Interface edits in a minibinder against an ACB domain-containing protein

The target was an ACB domain-containing protein from Rhabditida.

Target sequence: MEELKDELASVETSREELAREARIKWTRWQLEQAECEHRAIEWKAYWDWRKKEDKDLWRNKDFANAVDKMSRAGYKGEHGEFEVPEEDKVKLMALYMQATVGDYDGNEKLDCADEWKLLKGRDRIESQREFISLSNRLLTKYGWNPPPGWR

Starting binder sequence: SSFFDEPSEREAEEIIEYLRRLFEELARFTGDEQILRNFERLLRRYRSRMNLGAILAILSSLPPELRREGFRRFEEFFQRLRHR

The predicted pose of the binder on its target:
């Protein structure tokens, strides 16, 4: 009678240990799944951000190149004969200010002030695209002749 | 109309000095020394042609949250420089 009770108690203890181990494994598995889900959400957010940054980087490069080309507008001599009408220079300046500083800041001394006021609320990306578009049309119309080594 | 005109050698020196002080101030304020490393790299590339395109590239190297303030400060300085 006593030996049978001891064997039953030992079996019950072993079953309790196995149950505890199963609960620990289940809890650990649940934590691992939650961590995996969290990492997947973070990775997707990072990848979406990265794609947007890559598109923005290429447009920023195109905008910077356009600004550089227009900085040579009216330049004569060994590097080029490119001329841009003053009206178009004023429009380019207004678009540049909207794309960099943002909305008109009250500076009445700028030649572009009137044109810049008209751009109020226009976002940076649209302003950059319009600058690039206008600059490309001007280069085509007035014959860009870059200095040697210009890309 | 002079906005796009290439700066004189004297104007270019003043622009470089202003940008250096601006970037040093911003690096100190934020504790971000990468601001100065980027400035020095771009200055080496553009020192010989400090036109508006070069200035755009340099100011665009600022962290995104500082870019509009950087451009605003530079525009204010540049207007004073050109209207002396």
């Amino acid at each position: 009678m006593e030996e049978l009770k001891d064997e039953l108690a030992s079996v019950e203890t072993s079953r309790e240990e196995l149950a505890r181990e199963a609960r620990i494994k289940w809890t650990r598995w649940q934590l691992e799944q939650a961590e995996c889900e969290h990492r997947a959400i973070e990775w997707k957010a990072y990848w979406d951000w990265r794609k947007k940054e890559d598109k923005d980087l290429w447009r920023n490069k195109d905008f910077a190149n356009a600004v550089d080309k227009m900085s040579r507008a009216g330049y004569k001599g060994e590097h080029g004969e490119f001329e841009v009408p003053e009206e178009d220079k004023v429009k380019l300046m207004a678009l540049y200010m909207q794309a960099t500083v943002g909305d008109y800041d009250g500076n009445e001394k700028l030649d572009c002030a009137d044109e810049w006021k008209l751009l109020k609320g226009r976002d940076r990306i649209e302003s950059q695209r319009e600058f690039i578009s206008l600059s490309n049309r001007l280069l085509t119309k007035y014959g860009w002749n870059p200095p040697p080594g210009w890309r | 109309s002079s906005f796009f005109d290439e700066p004189s050698e004297r104007e270019a020196e003043e622009i470089i000095e202003y940008l250096r002080r601006l970037f040093e101030e911003l690096a100190r304020f934020t504790g971000d020394e990468q601001i100065l490393r980027n400035f020095e790299r771009l200055l080496r590339r553009y020192r010989s042609r400090m036109n508006l395109g070069a200035i755009l590239a340099i100011l665009s190297s600022l962290p995104p949250e500082l870019r509009r303030e950087g451009f605003r400060r530079f525009e204010e300085f540049f207007q004073r420089l050109r209207h002396r």

All structures and changes in binding described here were computed, and none was measured.

1. L56G removed the side chain of Leu56, in binder helix 3, which had rested against target Phe63, Ala64 and Val67. Relative to the starting design, predicted binding deteriorated sharply, and the edit was dropped. The binder could no longer be placed with confidence. Glycine probably left this hydrophobic patch uncovered, and its flexibility may also have destabilized the helix.

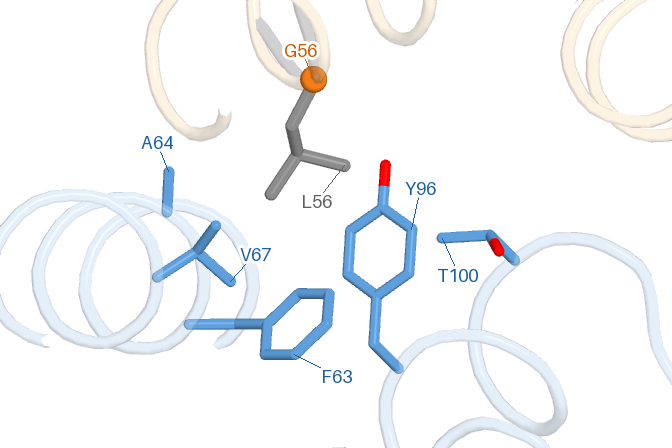
L56G laid onto the earlier pose near target Phe63, Ala64 and Val67, with the old side chain gray, the new residue orange and target residues blue. These views use one predicted model apiece and draw its polar contacts as dashes; the text counts only contacts that most of the models share.

2. E75M replaced Glu75 in binder helix 4, which touched target Met97, hydrogen-bonded to Asn107 and lay near the negatively charged Asp105. Following the edit, the complex showed improved predicted binding, and this variant became the running best. Met75 lay against target Tyr96 and Met97. Added nonpolar contact and relief from charge repulsion probably outweighed the lost hydrogen bond.

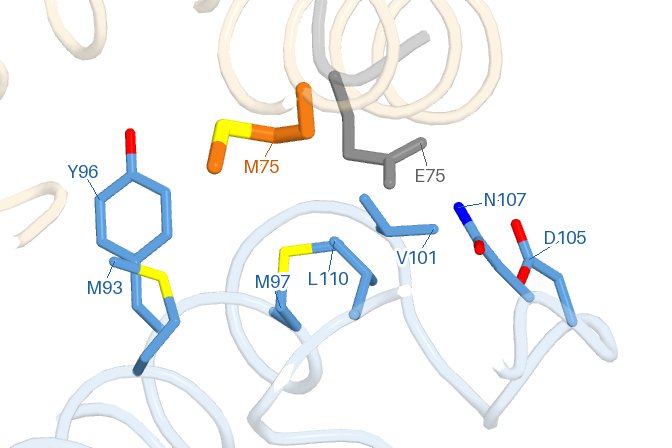
E75M beside target Tyr96, Met97, Asp105 and Asn107.

3. F71V shortened Phe71, a residue of binder helix 4 that leaned on target Thr100. The binder's predicted hold became looser, so phenylalanine stayed. Val71 touched target Thr100 and Val101, but the binder shifted, and target Tyr96 exchanged its contact with binder Leu52 for one with Leu56. The ring may have helped set the binder's orientation in this design.

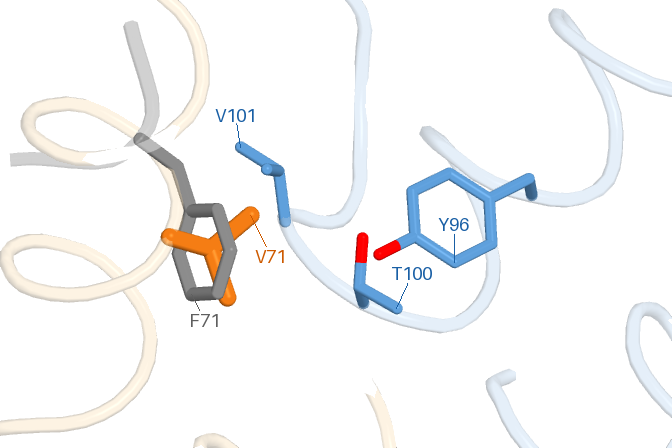
F71V beside target Tyr96, Thr100 and Val101.

4. R72K altered Arg72 in binder helix 4, which contacted target Val101 and formed a salt bridge with Asp105. The model left the interface about as strong as before, and the running best stood. Lys72 kept the Val101 contact without the bridge, suggesting that the charge pair contributed little.

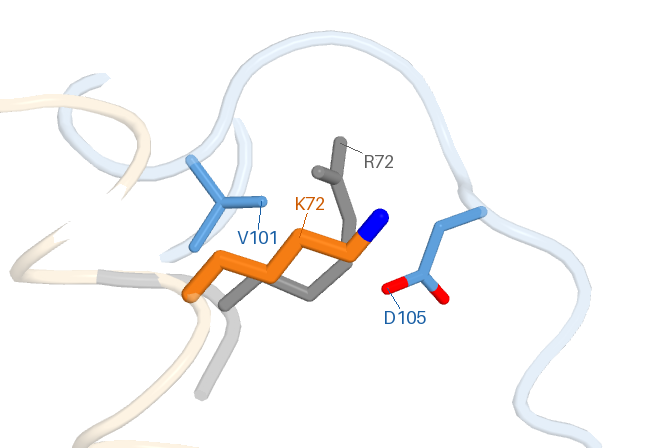
R72K beside target Val101 and Asp105.

5. L52A trimmed Leu52 in binder helix 3, which pressed against target Val67 and Tyr96. Relative to the running best, predicted binding improved greatly, and the edit was carried forward with E75M. Ala52 only grazed target Val67, Ser71 and Tyr96, but binder Phe3 gained contact with target Tyr96, and binder Asp5 formed a salt bridge with target Lys89. A smaller side chain probably let the binder's N-terminal loop settle more closely. A residue can touch the target and still be in the way.

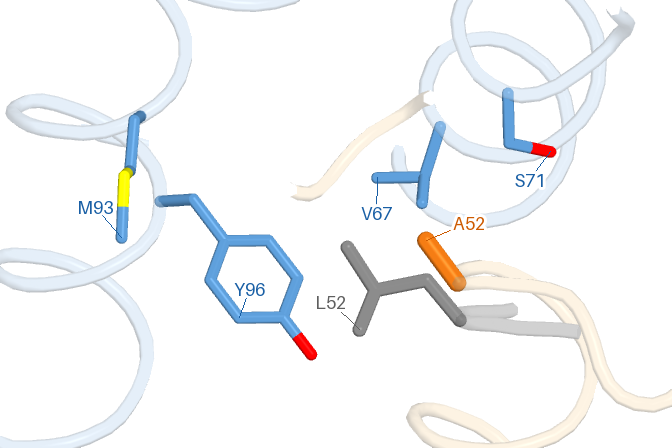
L52A beside target Val67, Ser71 and Tyr96.

6. A52W put the largest side chain where binder Ala52 had just brushed target Val67, Ser71 and Tyr96. The resulting complex showed severely impaired binding in the prediction, so alanine stayed. Trp52 contacted only target Ser71, which lost its packing against binder Asn51. As in the previous round, the likely explanation was limited room.

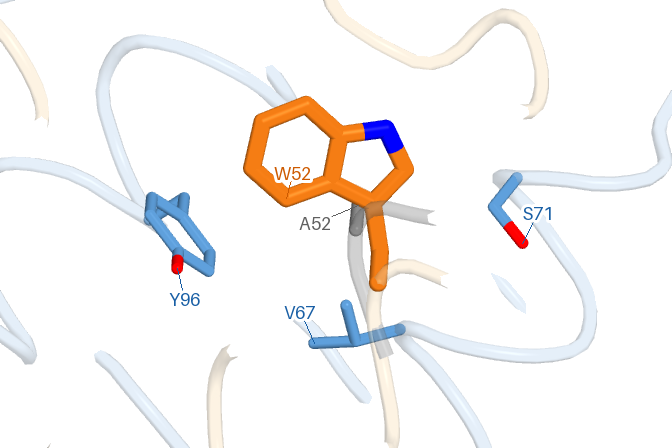
A52W beside target Val67, Ser71 and Tyr96.

7. F4H changed Phe4, in the binder's N-terminal loop, which nestled among target Met70, Ser71, Leu92, Met93 and Phe131. The predicted effect was a far looser hold, and the edit was discarded. No reliable bound arrangement emerged. Histidine is aromatic but smaller and more polar than phenylalanine, and probably suited this mostly hydrophobic pocket poorly.

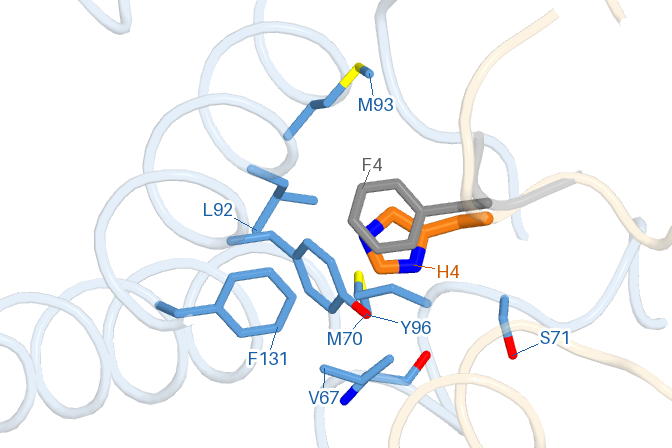
F4H laid onto the earlier pose, among target Met70, Leu92, Met93 and Phe131.

8. R68W replaced Arg68 in binder helix 4, which lay against target Val101. According to the model, this greatly weakened the interface, so arginine was retained. The binder's placement was too uncertain to assign new contacts. A rigid indole may not have fitted where the slender, flexible arginine had.

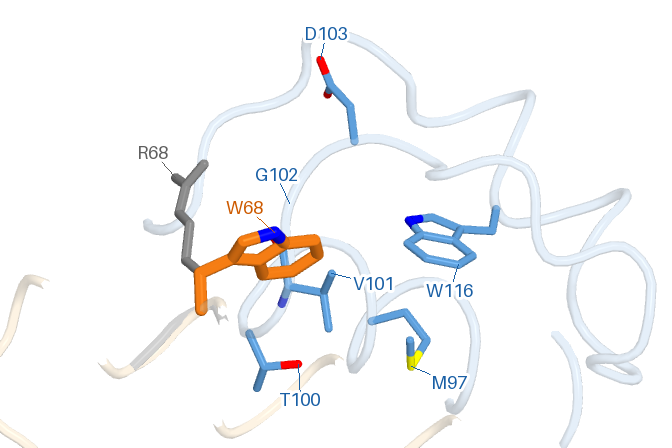
R68W laid onto the earlier pose, near target Thr100, Val101 and Gly102.

9. F71L exchanged the ring of binder Phe71, still resting on target Thr100, for a branched aliphatic side chain. Predicted binding fell far below that of the running best, and the edit was dropped. The model found no dependable pose, suggesting that hydrophobicity alone was not enough here.

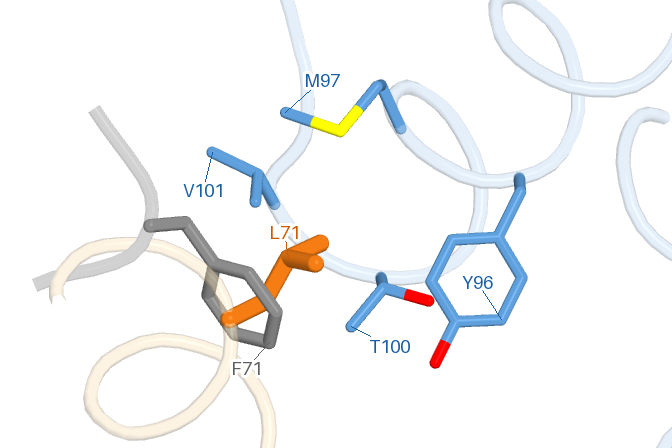
F71L beside target Tyr96, Met97, Thr100 and Val101.

10. E76R reversed the charge of Glu76 in binder helix 4, which sat near the similarly charged target Asp105. Following the edit, computed binding was essentially unchanged, and glutamate stayed. Arg76 formed a salt bridge with Asp105, while binder Gln79 lost a hydrogen bond to the backbone of target Lys109. These changes may have cancelled, or both may have mattered little, as is common for polar contacts exposed to water.

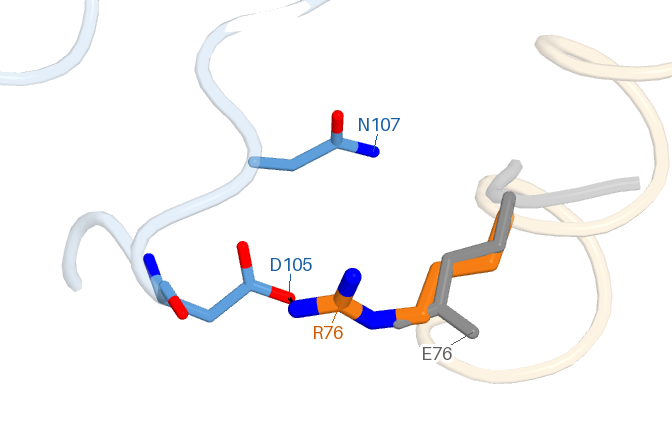
E76R beside target Asp105 and Asn107.

11. F4V placed a small hydrophobic residue where binder Phe4 met target Met70, Ser71, Leu92, Met93 and Phe131. The modelled hold became much looser, and the edit was not kept. The variant had no trustworthy placement. Taken with F4H, this suggested that the pocket needed bulk as well as nonpolar character.

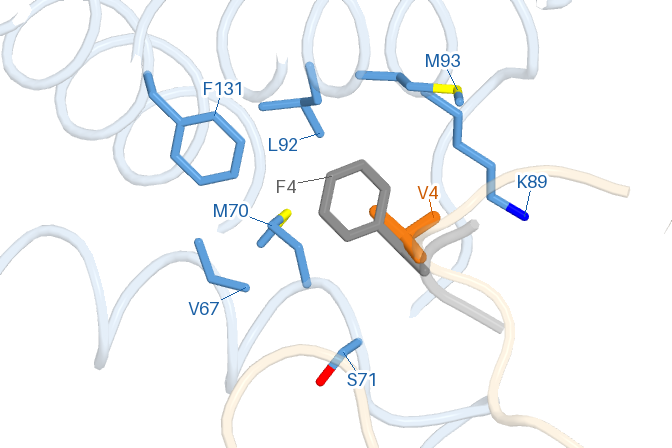
F4V laid onto the earlier pose, among target Met70, Leu92, Met93 and Phe131.

12. F71W enlarged the ring of binder Phe71, next to target Thr100. The model indicated a much weaker interface, and phenylalanine again stayed. The bound arrangement was uncertain, so contacts offered no explanation. With valine and leucine also disfavored, shape seemed to matter more than simply being aromatic or hydrophobic.

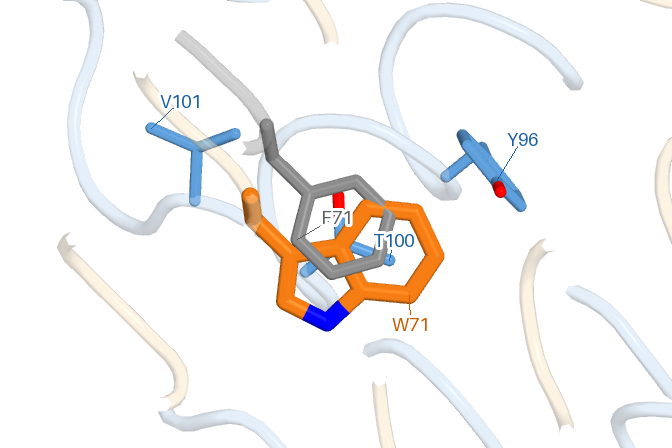
F71W beside target Tyr96, Thr100 and Val101.

13. M75E restored glutamate in place of binder Met75, which at this stage touched target Met97. Against the running best, predicted binding deteriorated steeply, so methionine remained. Glu75 still touched Met97, and the contacts alone did not account for the loss. Holding a charge against a nonpolar surface was probably costly, consistent with round 2.

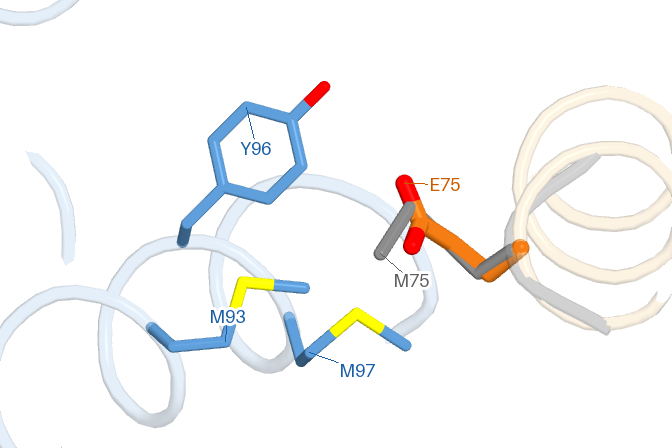
M75E beside target Met93, Tyr96 and Met97.

14. L56H introduced a polar ring at binder Leu56, then in contact with target Phe63, Ala64, Val67 and Tyr96. The edited complex showed improved predicted binding and became the running best. His56 kept all those contacts and added a hydrogen bond to Tyr96. Binder Ala52, Phe71 and Met75 gained packing against target Ser71, Tyr96 and Met93, respectively, although binder Gln79 lost its hydrogen bond to the backbone of target Lys109. Histidine probably helped because it covered the patch while also finding a polar partner.

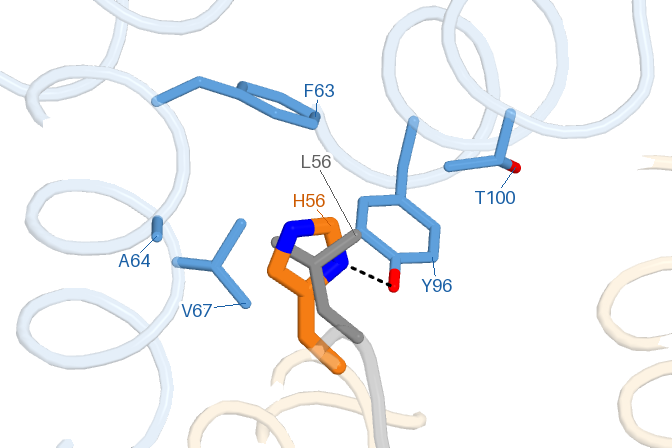
L56H beside target Phe63, Ala64, Val67 and Tyr96.

15. R72N shortened and neutralized binder Arg72, whose only target contact was now Val101. The predicted hold was neither appreciably tighter nor looser, and arginine stayed. Asn72 still reached Val101, while binder Phe71 lost contact with target Tyr96. The positive charge appeared dispensable.

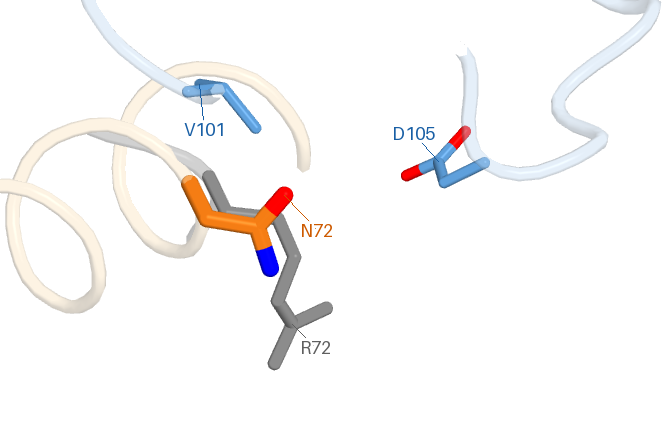
R72N beside target Val101 and Asp105.

16. Q79E added a negative charge at Gln79 in binder helix 4, which lay along target Lys109 and Leu110. In the model, the interface kept roughly its strength, and the edit was not adopted. Glu79 touched the same residues and made no salt bridge with the lysine, which may explain why the charge brought no gain.

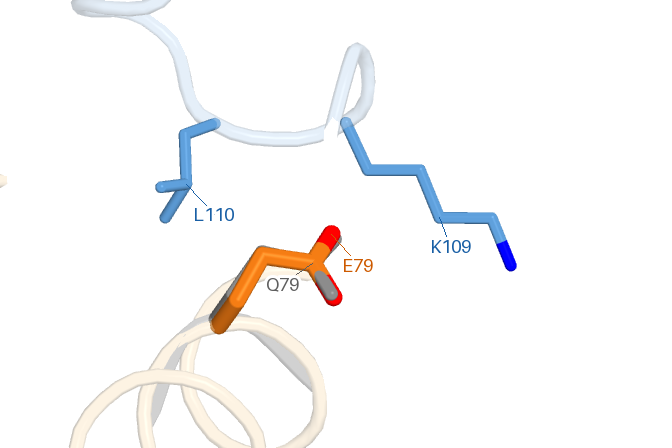
Q79E beside target Lys109 and Leu110.

17. F71T put a small polar residue at binder Phe71, now against target Tyr96 and Thr100. Predicted binding remained about level with the running best, which was retained. Thr71 touched target Thr100 and Val101, and binder Gln79 gained hydrogen bonds to target Asp111 and the Lys109 backbone. Meanwhile, binder Arg68 lost its hydrogen bond to the backbone of target Val101, and binder Arg45 approached the like charge of target Arg151. These changes may have balanced. The earlier edits at this position were made without His56, so the tolerance could have reflected either threonine itself or its altered surroundings.

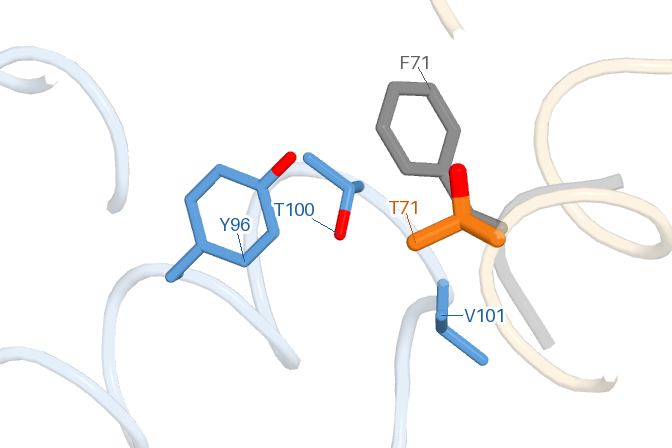
F71T beside target Tyr96, Thr100 and Val101.

18. R72A cut binder Arg72, still touching target Val101, back to a methyl group. Following the edit, the complex showed about the same predicted binding, and the running best stood. Even Ala72 reached Val101, so the outer part of the side chain probably added little.

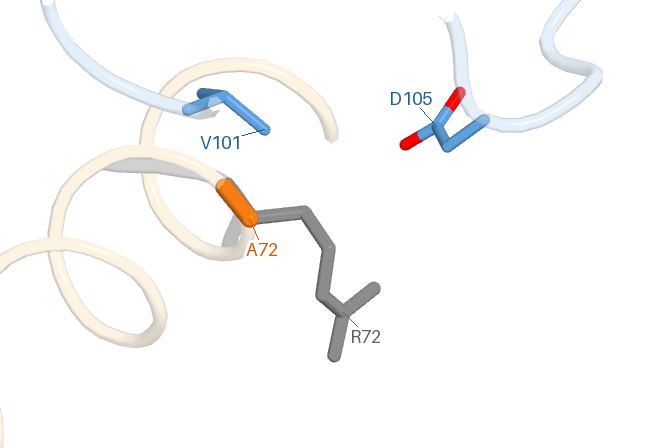
R72A beside target Val101 and Asp105.

The best design overall carried L52A+L56H+E75M. It was predicted to bind far better than the starting design, and its interface was modelled with confidence.

Final binder sequence: SSFFDEPSEREAEEIIEYLRRLFEELARFTGDEQILRNFERLLRRYRSRMNAGAIHAILSSLPPELRREGFRRFMEFFQRLRHR

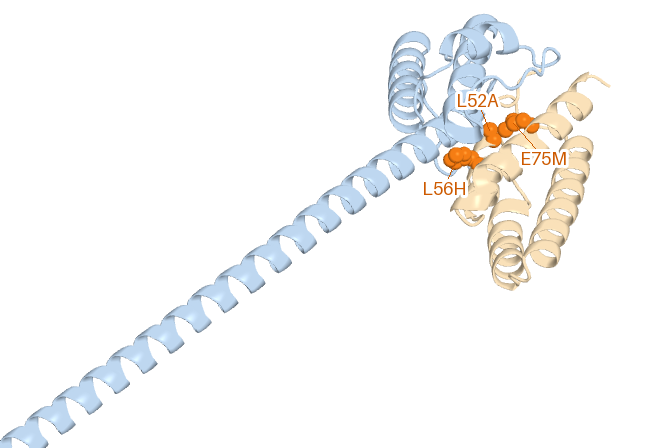
The whole final complex, with the target pale blue, the binder pale orange and the side chains changed by L52A+L56H+E75M as orange spheres.

For this target, the predictions favored covering the nonpolar helical surface with closely fitting side chains. Binder position 4 did best with phenylalanine in the pocket formed by target Met70, Leu92, Met93 and Phe131. At binder position 56, histidine covered target Phe63, Ala64 and Val67 and hydrogen-bonded to Tyr96. Binder position 75 favored uncharged methionine against target Met93, Tyr96 and Met97, while position 52 favored a small alanine.

Near target Thr100 and Val101, the predictions supported keeping binder Arg68 and Phe71, although threonine was tolerated at 71 in the final background. The charge changes tried at binder positions 72, 76 and 79 made little difference. The choices to avoid in the binder were histidine or valine at 4, bulk at 52, glycine at 56, tryptophan at 68, valine, leucine or tryptophan at 71, and glutamate at 75.